User: How can a small helical protein grip a surface that mixes aromatic and aliphatic patches with flexible, charged side chains? The target is a Double Cache domain-containing protein from Ramlibacter, possibly just one domain of it.

Target sequence: MKTWIRAAMALALTVSAGFAAADTPAEAKAMLAEAHALVVSKGLDGAAADFNAGGKWKHPKAYVVLVNFDGGTLLAHADNPKLAGKSFLEARDASGKAFVQETIANVKSSGESLVDYRWANPTTKKIDNGHLMARRVPGKEAYVAVGYWE

Starting binder: SEEEAREWIRYLIEYFKKELKKKGLSPDSDNPELFKKELFNLVKYHVISVANDIDKSLEILKEVFKEEV

Folding the sequences together gives this model.
């Protein structure tokens, strides 16, 4: 019951996680809840450092971003941390949607946002139907979001 | 690799040319400079979103853009 059986058990657990990964919207919601709790706990800078390190904050079909309202500036991007400091306020998806501006407006209005956008899928490298689920950071001018593809 | 990046950028350019044409914006439109500006901006944001080396990727984008647009 050594290395290969542990790998088989890890694969069985991965299959269970893969079964949960087939329900990507539910996993994105759980990831967002966890990411939001981290920001509340560690503040923007502390959470941004963790998100930019990647780890559990990115998956093949989902990743965390942290965005400042001012300038739509990325504080963190779990899939590409070199984007930290870049403004996405003027970014538009394939259909012309200014998805950062829309997300800022939504989270200011109701604390939450779900925006559909046509964006490059990090797995396929093609423009696919993606989803951006966001929550406002309490008491801050920022939101945390999960971008995911089904 | 650099060649894979160039192929992907060509894909994006052609993809967004088609999207802009649906909205009446093309090289032959009333405002060809707006076409080039909008196309470059669309491709740029998509490239940097997945780029491992942003500066190098933007350099490649500029080269491919001149070739294809």
């Amino acid at each position: 019951m050594k290395t290969w059986i542990r790998a088989a058990m890890a694969l069985a657990l991965t299959v269970s996680a893969g079964f949960a990964a087939a329900d990507t919207p539910a996993e994105a919601k759980a990831m967002l809840a966890e990411a939001h709790a981290l920001v509340v706990s560690k503040g923007l800078d502390g959470a941004a450092a963790d998100f930019n390190a990647g780890g559990k904050w990115k998956h093949p079909k989902a990743y965390v971003v942290l965005v400042n309202f001012d300038g739509g500036t990325l504080l963190a991007h779990a899939d590409n941390p070199k984007l930290a400091g870049k403004s996405f306020l003027e970014a538009r998806d394939a259909s012309g949607k200014a998805f950062v501006q829309e997300t800022i407006a939504n989270v200011k209005s109701s604390g939450e946002s779900l925006v559909d956008y046509r964006w490059a899928n990090p797995t396929t490298k093609k423009i696919d139907n993606g989803h951006l689920m966001a929550r406002r950071v309490p008491g801050k001018e920022a939101y945390v979001a999960v971008g995911y593809w089904e | 690799s650099e060649e894979e990046a160039r192929e992907w950028i060509r894909y994006l350019i052609e993809y967004f040319k088609k999207e802009l044409k649906k909205k009446g914006l093309s090289p032959d439109s009333d405002n060809p400079e707006l076409f080039k500006k909008e196309l470059f901006n669309l491709v740029k944001y998509h490239v940097i979103s997945v780029a491992n080396d942003i500066d190098k990727s933007l350099e490649i984008l500029k080269e491919v853009f001149k070739e294809e647009v």

Expert: It has to cover the nonpolar patches while leaving polar groups with partners or access to water. The binder's first helix lies against the target's Ala94 and the strand carrying Lys125 to Ile127, while its second meets Phe88, Arg92 and Trp119. The binder has 69 residues, so higher numbers always belong to the target. All structures and binding changes here are computed, not observed. Each design is compared with the incumbent, the best so far.

User: What happens when the binder's His46 changes to Pro?

Expert: Predicted affinity increases greatly, and this design becomes the incumbent. Both residues rest against the target's Trp119, but proline offers a compact, nonpolar ring that may suit the indole better. Its constrained backbone may also reposition the second helix: binder Ser49 leaves Trp119 and gains a backbone hydrogen bond to Asn80. Binder Tyr11 also adds packing against Ile127.

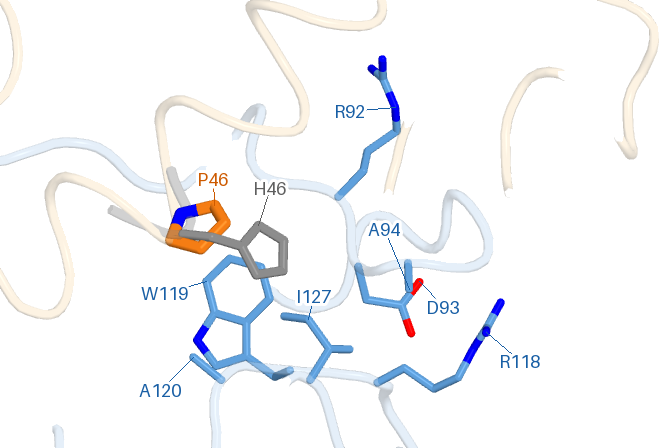
His46 to Pro near the target's Trp119, with the old side chain gray, the new one orange and target residues blue. Here and below, any dashes link polar atoms that lie close in one sampled model; a bond that most other predictions lack is treated as absent in the text.

User: And Val50 to Lys?

Expert: This is expected to be a stronger binder, so Lys50 joins Pro46 in the incumbent. Valine only grazes the target's Asn80, and lysine grazes both Asn80 and Lys125. Such faint contacts do not explain the gain, though a polar residue may suit this edge of the interface.

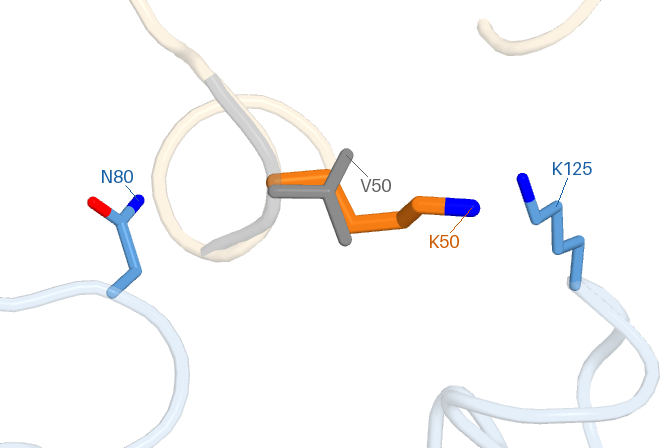
Val50 to Lys, with the target's Asn80 and Lys125.

User: What about Glu38 to Ala?

Expert: The change is predicted to be harmless, but brings no gain and is not kept. Glutamate forms a salt bridge with the target's Arg92, whereas alanine has no lasting contact. The bridge apparently contributes little, perhaps because water solvates both charges well.

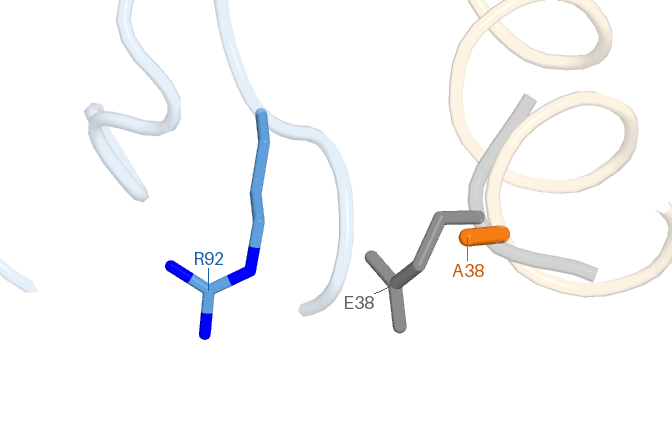
Glu38 to Ala, with the target's Arg92.

User: How does Ala5 to Val fare?

Expert: Predicted affinity is essentially unchanged, and the incumbent stays. Neither side chain makes steady contact with the target. Binder Glu19 picks up packing against Ala94, to no evident benefit.

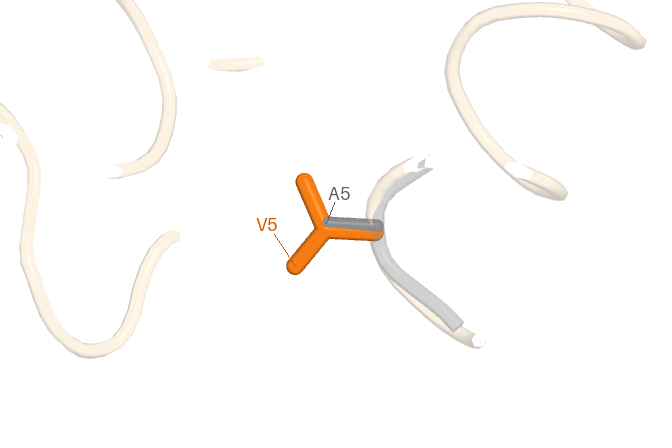
Ala5 to Val, with no target residue close enough to draw.

User: Suppose Leu42 changes to Asn and Ile48 to Ser together?

Expert: The pair is far inferior by the score and is discarded. Leucine lies against the target's Arg92, which asparagine only brushes. Isoleucine packs against Phe88, while serine instead makes a backbone hydrogen bond to Asn80. New binder contacts with Lys82, Leu83 and Lys125 do not compensate. Losing hydrophobic cover is the likely cause, but the cost cannot be divided between the two changes.

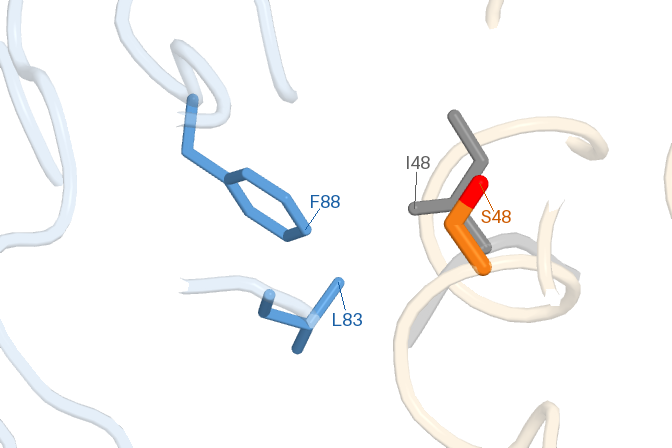
Ile48 to Ser, with the target's Leu83 and Phe88.

User: What does Pro27 to Lys do?

Expert: It performs about the same in silico and is not adopted. Position 27 sits in a binder loop, where neither residue holds a contact with the target, so the added charge has no evident partner.

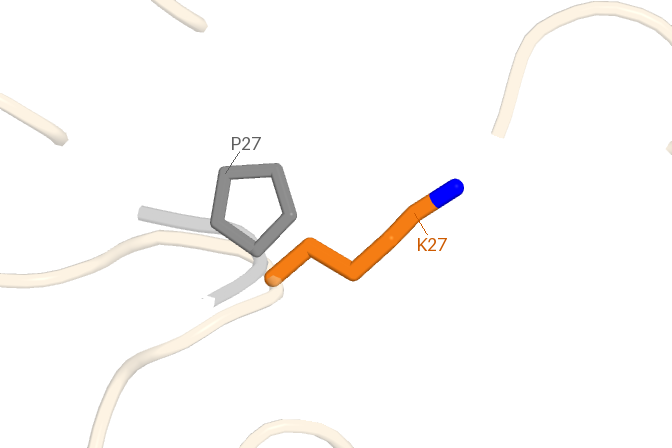
Pro27 to Lys, with no target residue within drawing range.

User: And Tyr45 to Leu?

Expert: Predicted affinity decreases sharply, so tyrosine stays. From the second helix, its ring touches the target's Phe88, Glu90, Ala91 and Trp119. With leucine, the binder cannot be placed on the target with confidence. Hydrophobicity alone seems insufficient here, and a broad, flat side chain is probably needed to span these residues.

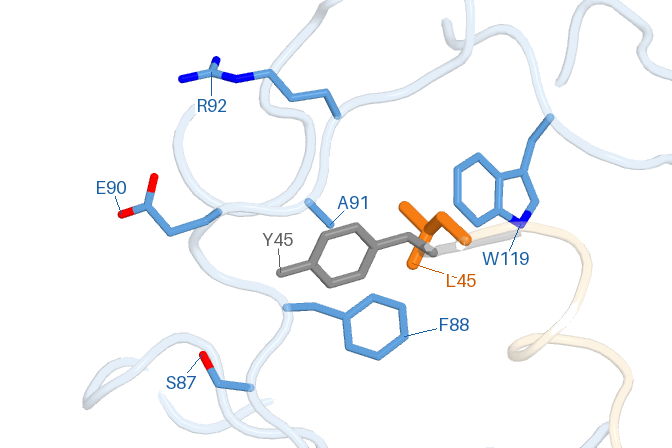
Tyr45 to Leu, with target residues including Phe88, Glu90, Ala91 and Trp119.

User: What comes of Phe16 to Trp?

Expert: The two designs are level by the score, so the incumbent remains. Phenylalanine, in the first helix, rests on the target's Ala94, and tryptophan extends this to Asp93 and Ile127. Binder Glu19 and Ile48 also gain packing against Ala94 and Leu83, respectively. There is room for the larger ring, but more contact need not mean higher predicted affinity.

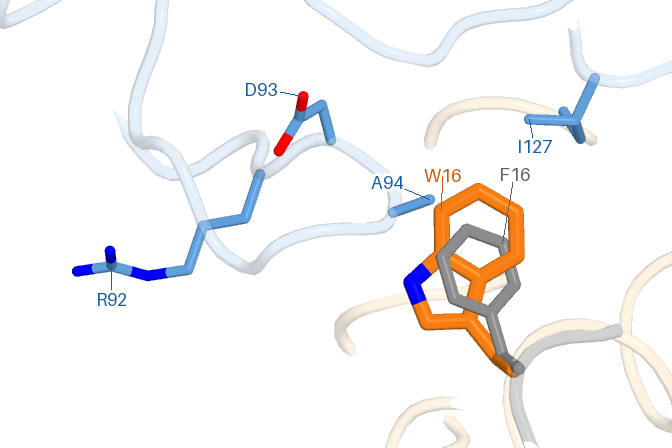
Phe16 to Trp, with the target's Arg92, Asp93, Ala94 and Ile127.

User: How about Tyr11 to Trp?

Expert: That design is expected to be a weaker binder and is set aside. Tyrosine lies along the target's Lys126 and Ile127 and hydrogen bonds to the Ile127 backbone. Tryptophan gives up all of this and leans on Lys125 instead. Binder Leu12 loses Ile127 and Tyr15 loses its hydrogen bond to Arg118, although Trp8 and Asn41 find new contacts. Tyrosine's shape and hydroxyl seem to hold the first helix against the strand in a way the indole cannot.

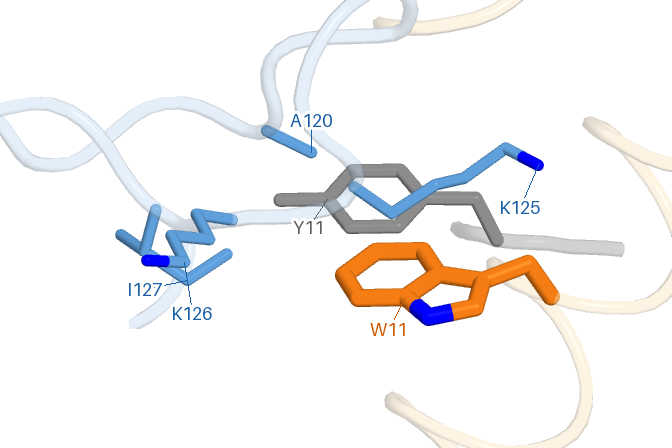
Tyr11 to Trp, with the target's Ala120, Lys125, Lys126 and Ile127.

User: And Leu12 to Met?

Expert: It underperforms in silico, so leucine is retained. Both side chains pack against the target's Ile127, but with methionine, binder Trp8 loses Lys126 and Glu19 loses its salt bridge to Arg118. Some packing is gained at Asp93, Ala94 and Leu83. Branched leucine may seat the helix more precisely than flexible methionine does.

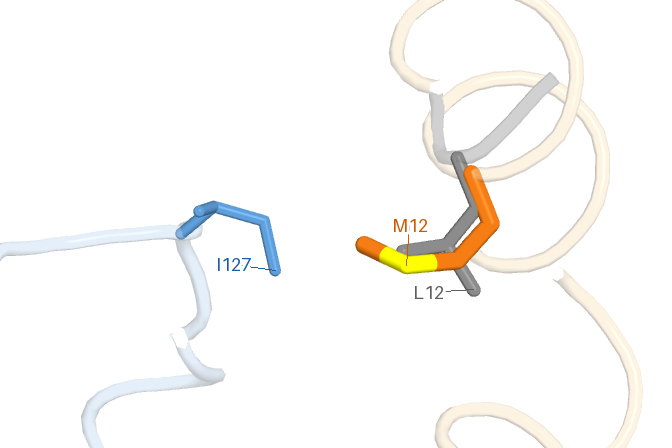
Leu12 to Met, with the target's Ile127.

User: What if Glu38 changes to Asp?

Expert: Predicted affinity holds steady, and the incumbent is unchanged. The shorter acid does not maintain the salt bridge to the target's Arg92, and binder Tyr15 loses its hydrogen bond to Arg118. As with alanine, the Arg92 bridge looks dispensable.

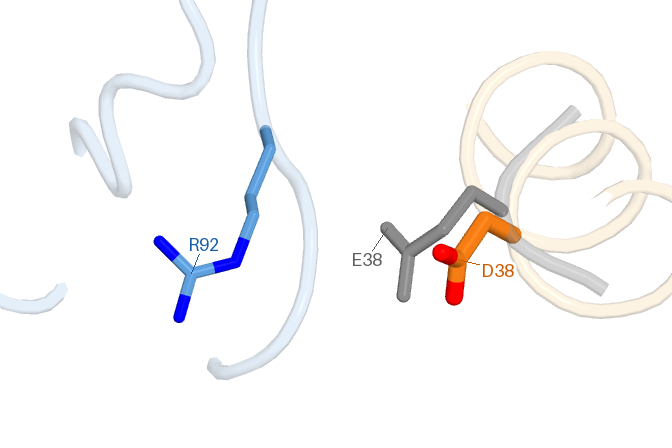
Glu38 to Asp, with the target's Arg92.

User: What is the effect of Tyr15 to Glu?

Expert: It is predicted to be harmless, without displacing the incumbent. Tyrosine packs against the target's Ala94 and Ile127 and hydrogen bonds to Arg118. Glutamate trades these for a salt bridge to Arg118, while binder Glu19 loses its own bridge to that residue and Lys23 loses its hydrogen bond to Ser95. The new charge pair, with extra contacts from binder Phe16 and Ile48, may offset the losses.

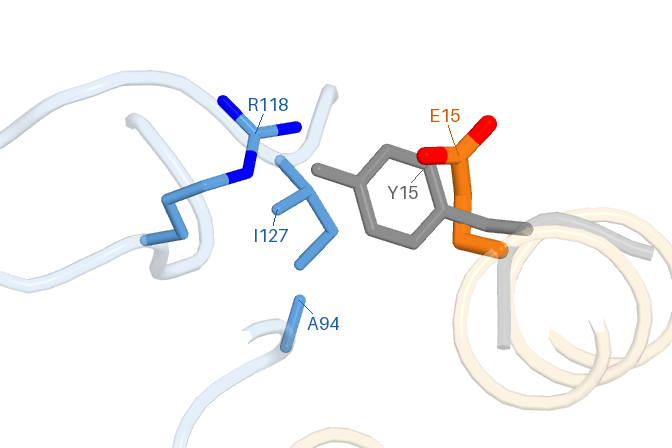
Tyr15 to Glu, with the target's Ala94, Arg118 and Ile127.

User: And Glu19 to Phe?

Expert: This change is predicted to be harmful and is dropped. The salt bridge to the target's Arg118 gives way to packing along Ala94, Ser95 and Gly96, and binder Lys23 loses its hydrogen bond to the Ser95 backbone. Unlike in the Glu15 design, no other acid takes over the bridge, which suggests that Arg118 favors a nearby negative charge.

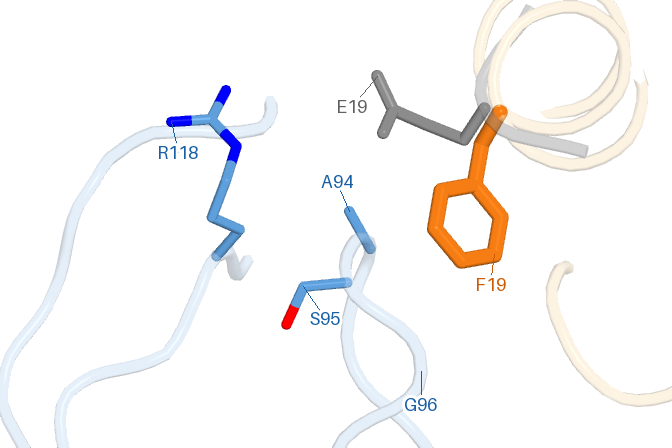
Glu19 to Phe, with the target's Ala94, Ser95, Gly96 and Arg118.

User: How does Ser49 to Ala turn out?

Expert: It is neither superior nor inferior by the score, so serine stays. Both residues touch the target's Phe88 and hydrogen bond to Asn80 through the binder's backbone, which needs no side-chain hydroxyl. Binder Tyr45 loses its contact with Trp119 at no apparent cost.

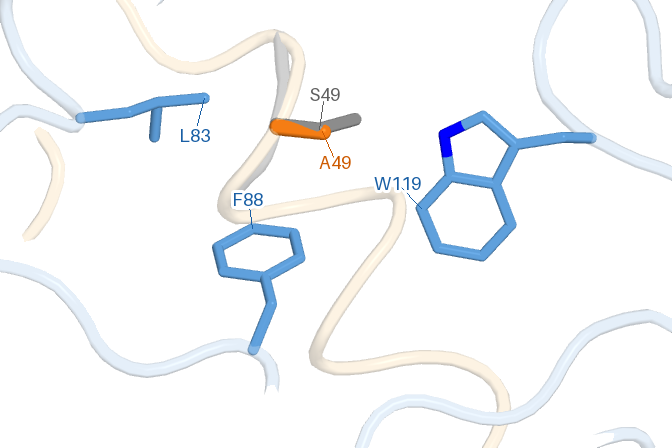
Ser49 to Ala, with the target's Leu83, Phe88 and Trp119.

User: What about Tyr11 to Glu?

Expert: The design is expected to be a much weaker binder and is rejected. Despite the target's nearby lysines, glutamate finds no stable contact, forfeiting tyrosine's packing on Lys126 and Ile127 and its hydrogen bond to the Ile127 backbone. Binder Trp8 also comes away from Ala120, Lys125 and Lys126, and only Lys50 gains packing, against Lys125. Together with the tryptophan result, this suggests that the strand needs tyrosine's particular fit more than an opposite charge.

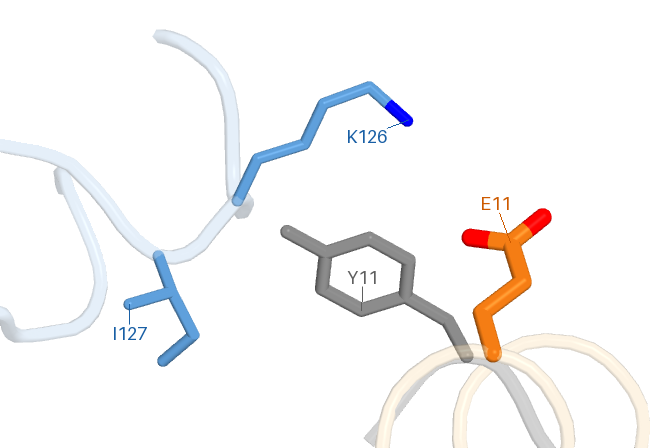
Tyr11 to Glu, with the target's Lys126 and Ile127.

User: What happens with Glu38 to Tyr plus Ala51 to Tyr?

Expert: Together they underperform badly in silico, and neither is kept. Tyr38 loses the bridge to the target's Arg92. In the binder's loop, Ala51 makes a backbone hydrogen bond to Asn80, which Tyr51 merely skims. Binder Ser49 also loses Phe88 and Ile54 loses Lys86, though Glu19 and Ile48 gain contacts. Since position 38 tolerates alanine and aspartate, bulk at 51 is the likelier problem, but neither tyrosine is tested alone.

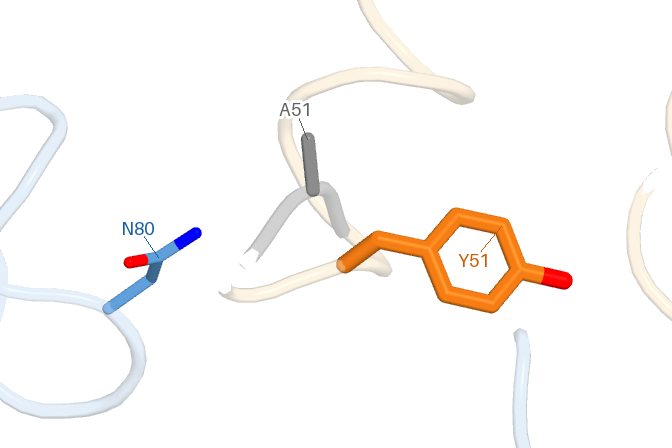
Ala51 to Tyr, with the target's Asn80.

User: And Ala5 to Val combined with Phe16 to Leu?

Expert: Predicted affinity increases, and this becomes the incumbent. Val5 still makes no steady target contact, and Leu16 rests on the target's Ala94 as phenylalanine does. Binder Trp8 loses Lys126 and Tyr45 loses Trp119, so the contacts do not explain the gain. Val5 alone is neutral, which points to Leu16 or to the two acting together.

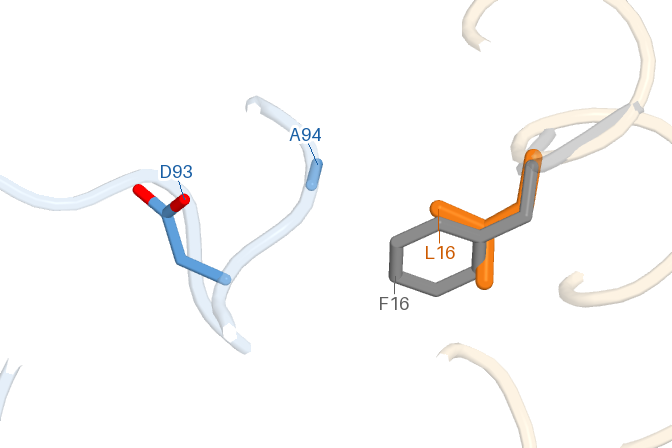
Phe16 to Leu, with the target's Asp93 and Ala94.

User: Which design is best overall?

Expert: That one, carrying Val5, Leu16, Pro46 and Lys50. It is expected to be a far stronger binder than the starting design, and its interface is modelled with confidence.

Final binder: SEEEVREWIRYLIEYLKKELKKKGLSPDSDNPELFKKELFNLVKYPVISKANDIDKSLEILKEVFKEEV

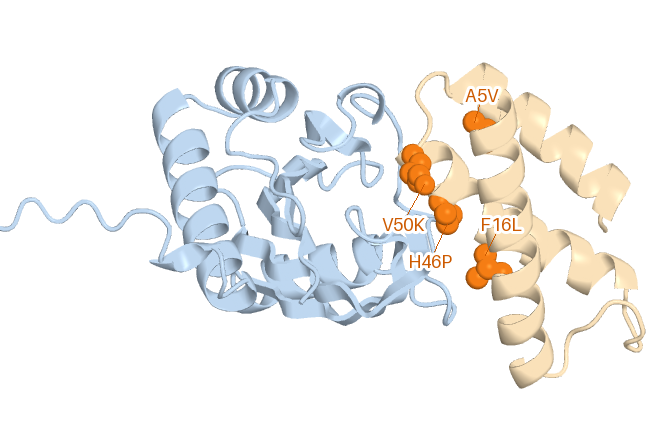
The whole final complex, with the target pale blue, the binder pale orange and side chains that differ from the start as orange spheres.

User: So what does this target want from a binder?

Expert: The predictions favor two tyrosine anchors: Tyr45 across the target's Phe88, Glu90 and Ala91, and Tyr11 along Lys126 and Ile127, hydrogen bonded to the Ile127 backbone. Around them, they favor proline at 46 against Trp119, leucine at 12 against Ile127, and leucine at 16 against Ala94, at least alongside Val5. Among polar residues, they favor an acid near Arg118, supplied by Glu19, and lysine over valine at 50.

With less certainty, because the changes come in pairs, they favor nonpolar residues at 42 and 48 and a small one at 51 beside Asn80. Binder positions 15, 27, 38 and 49 tolerate the single changes tried. The predictions argue against replacing either anchor, putting methionine at 12, or trading the charge pair at Arg118 for more aromatic surface.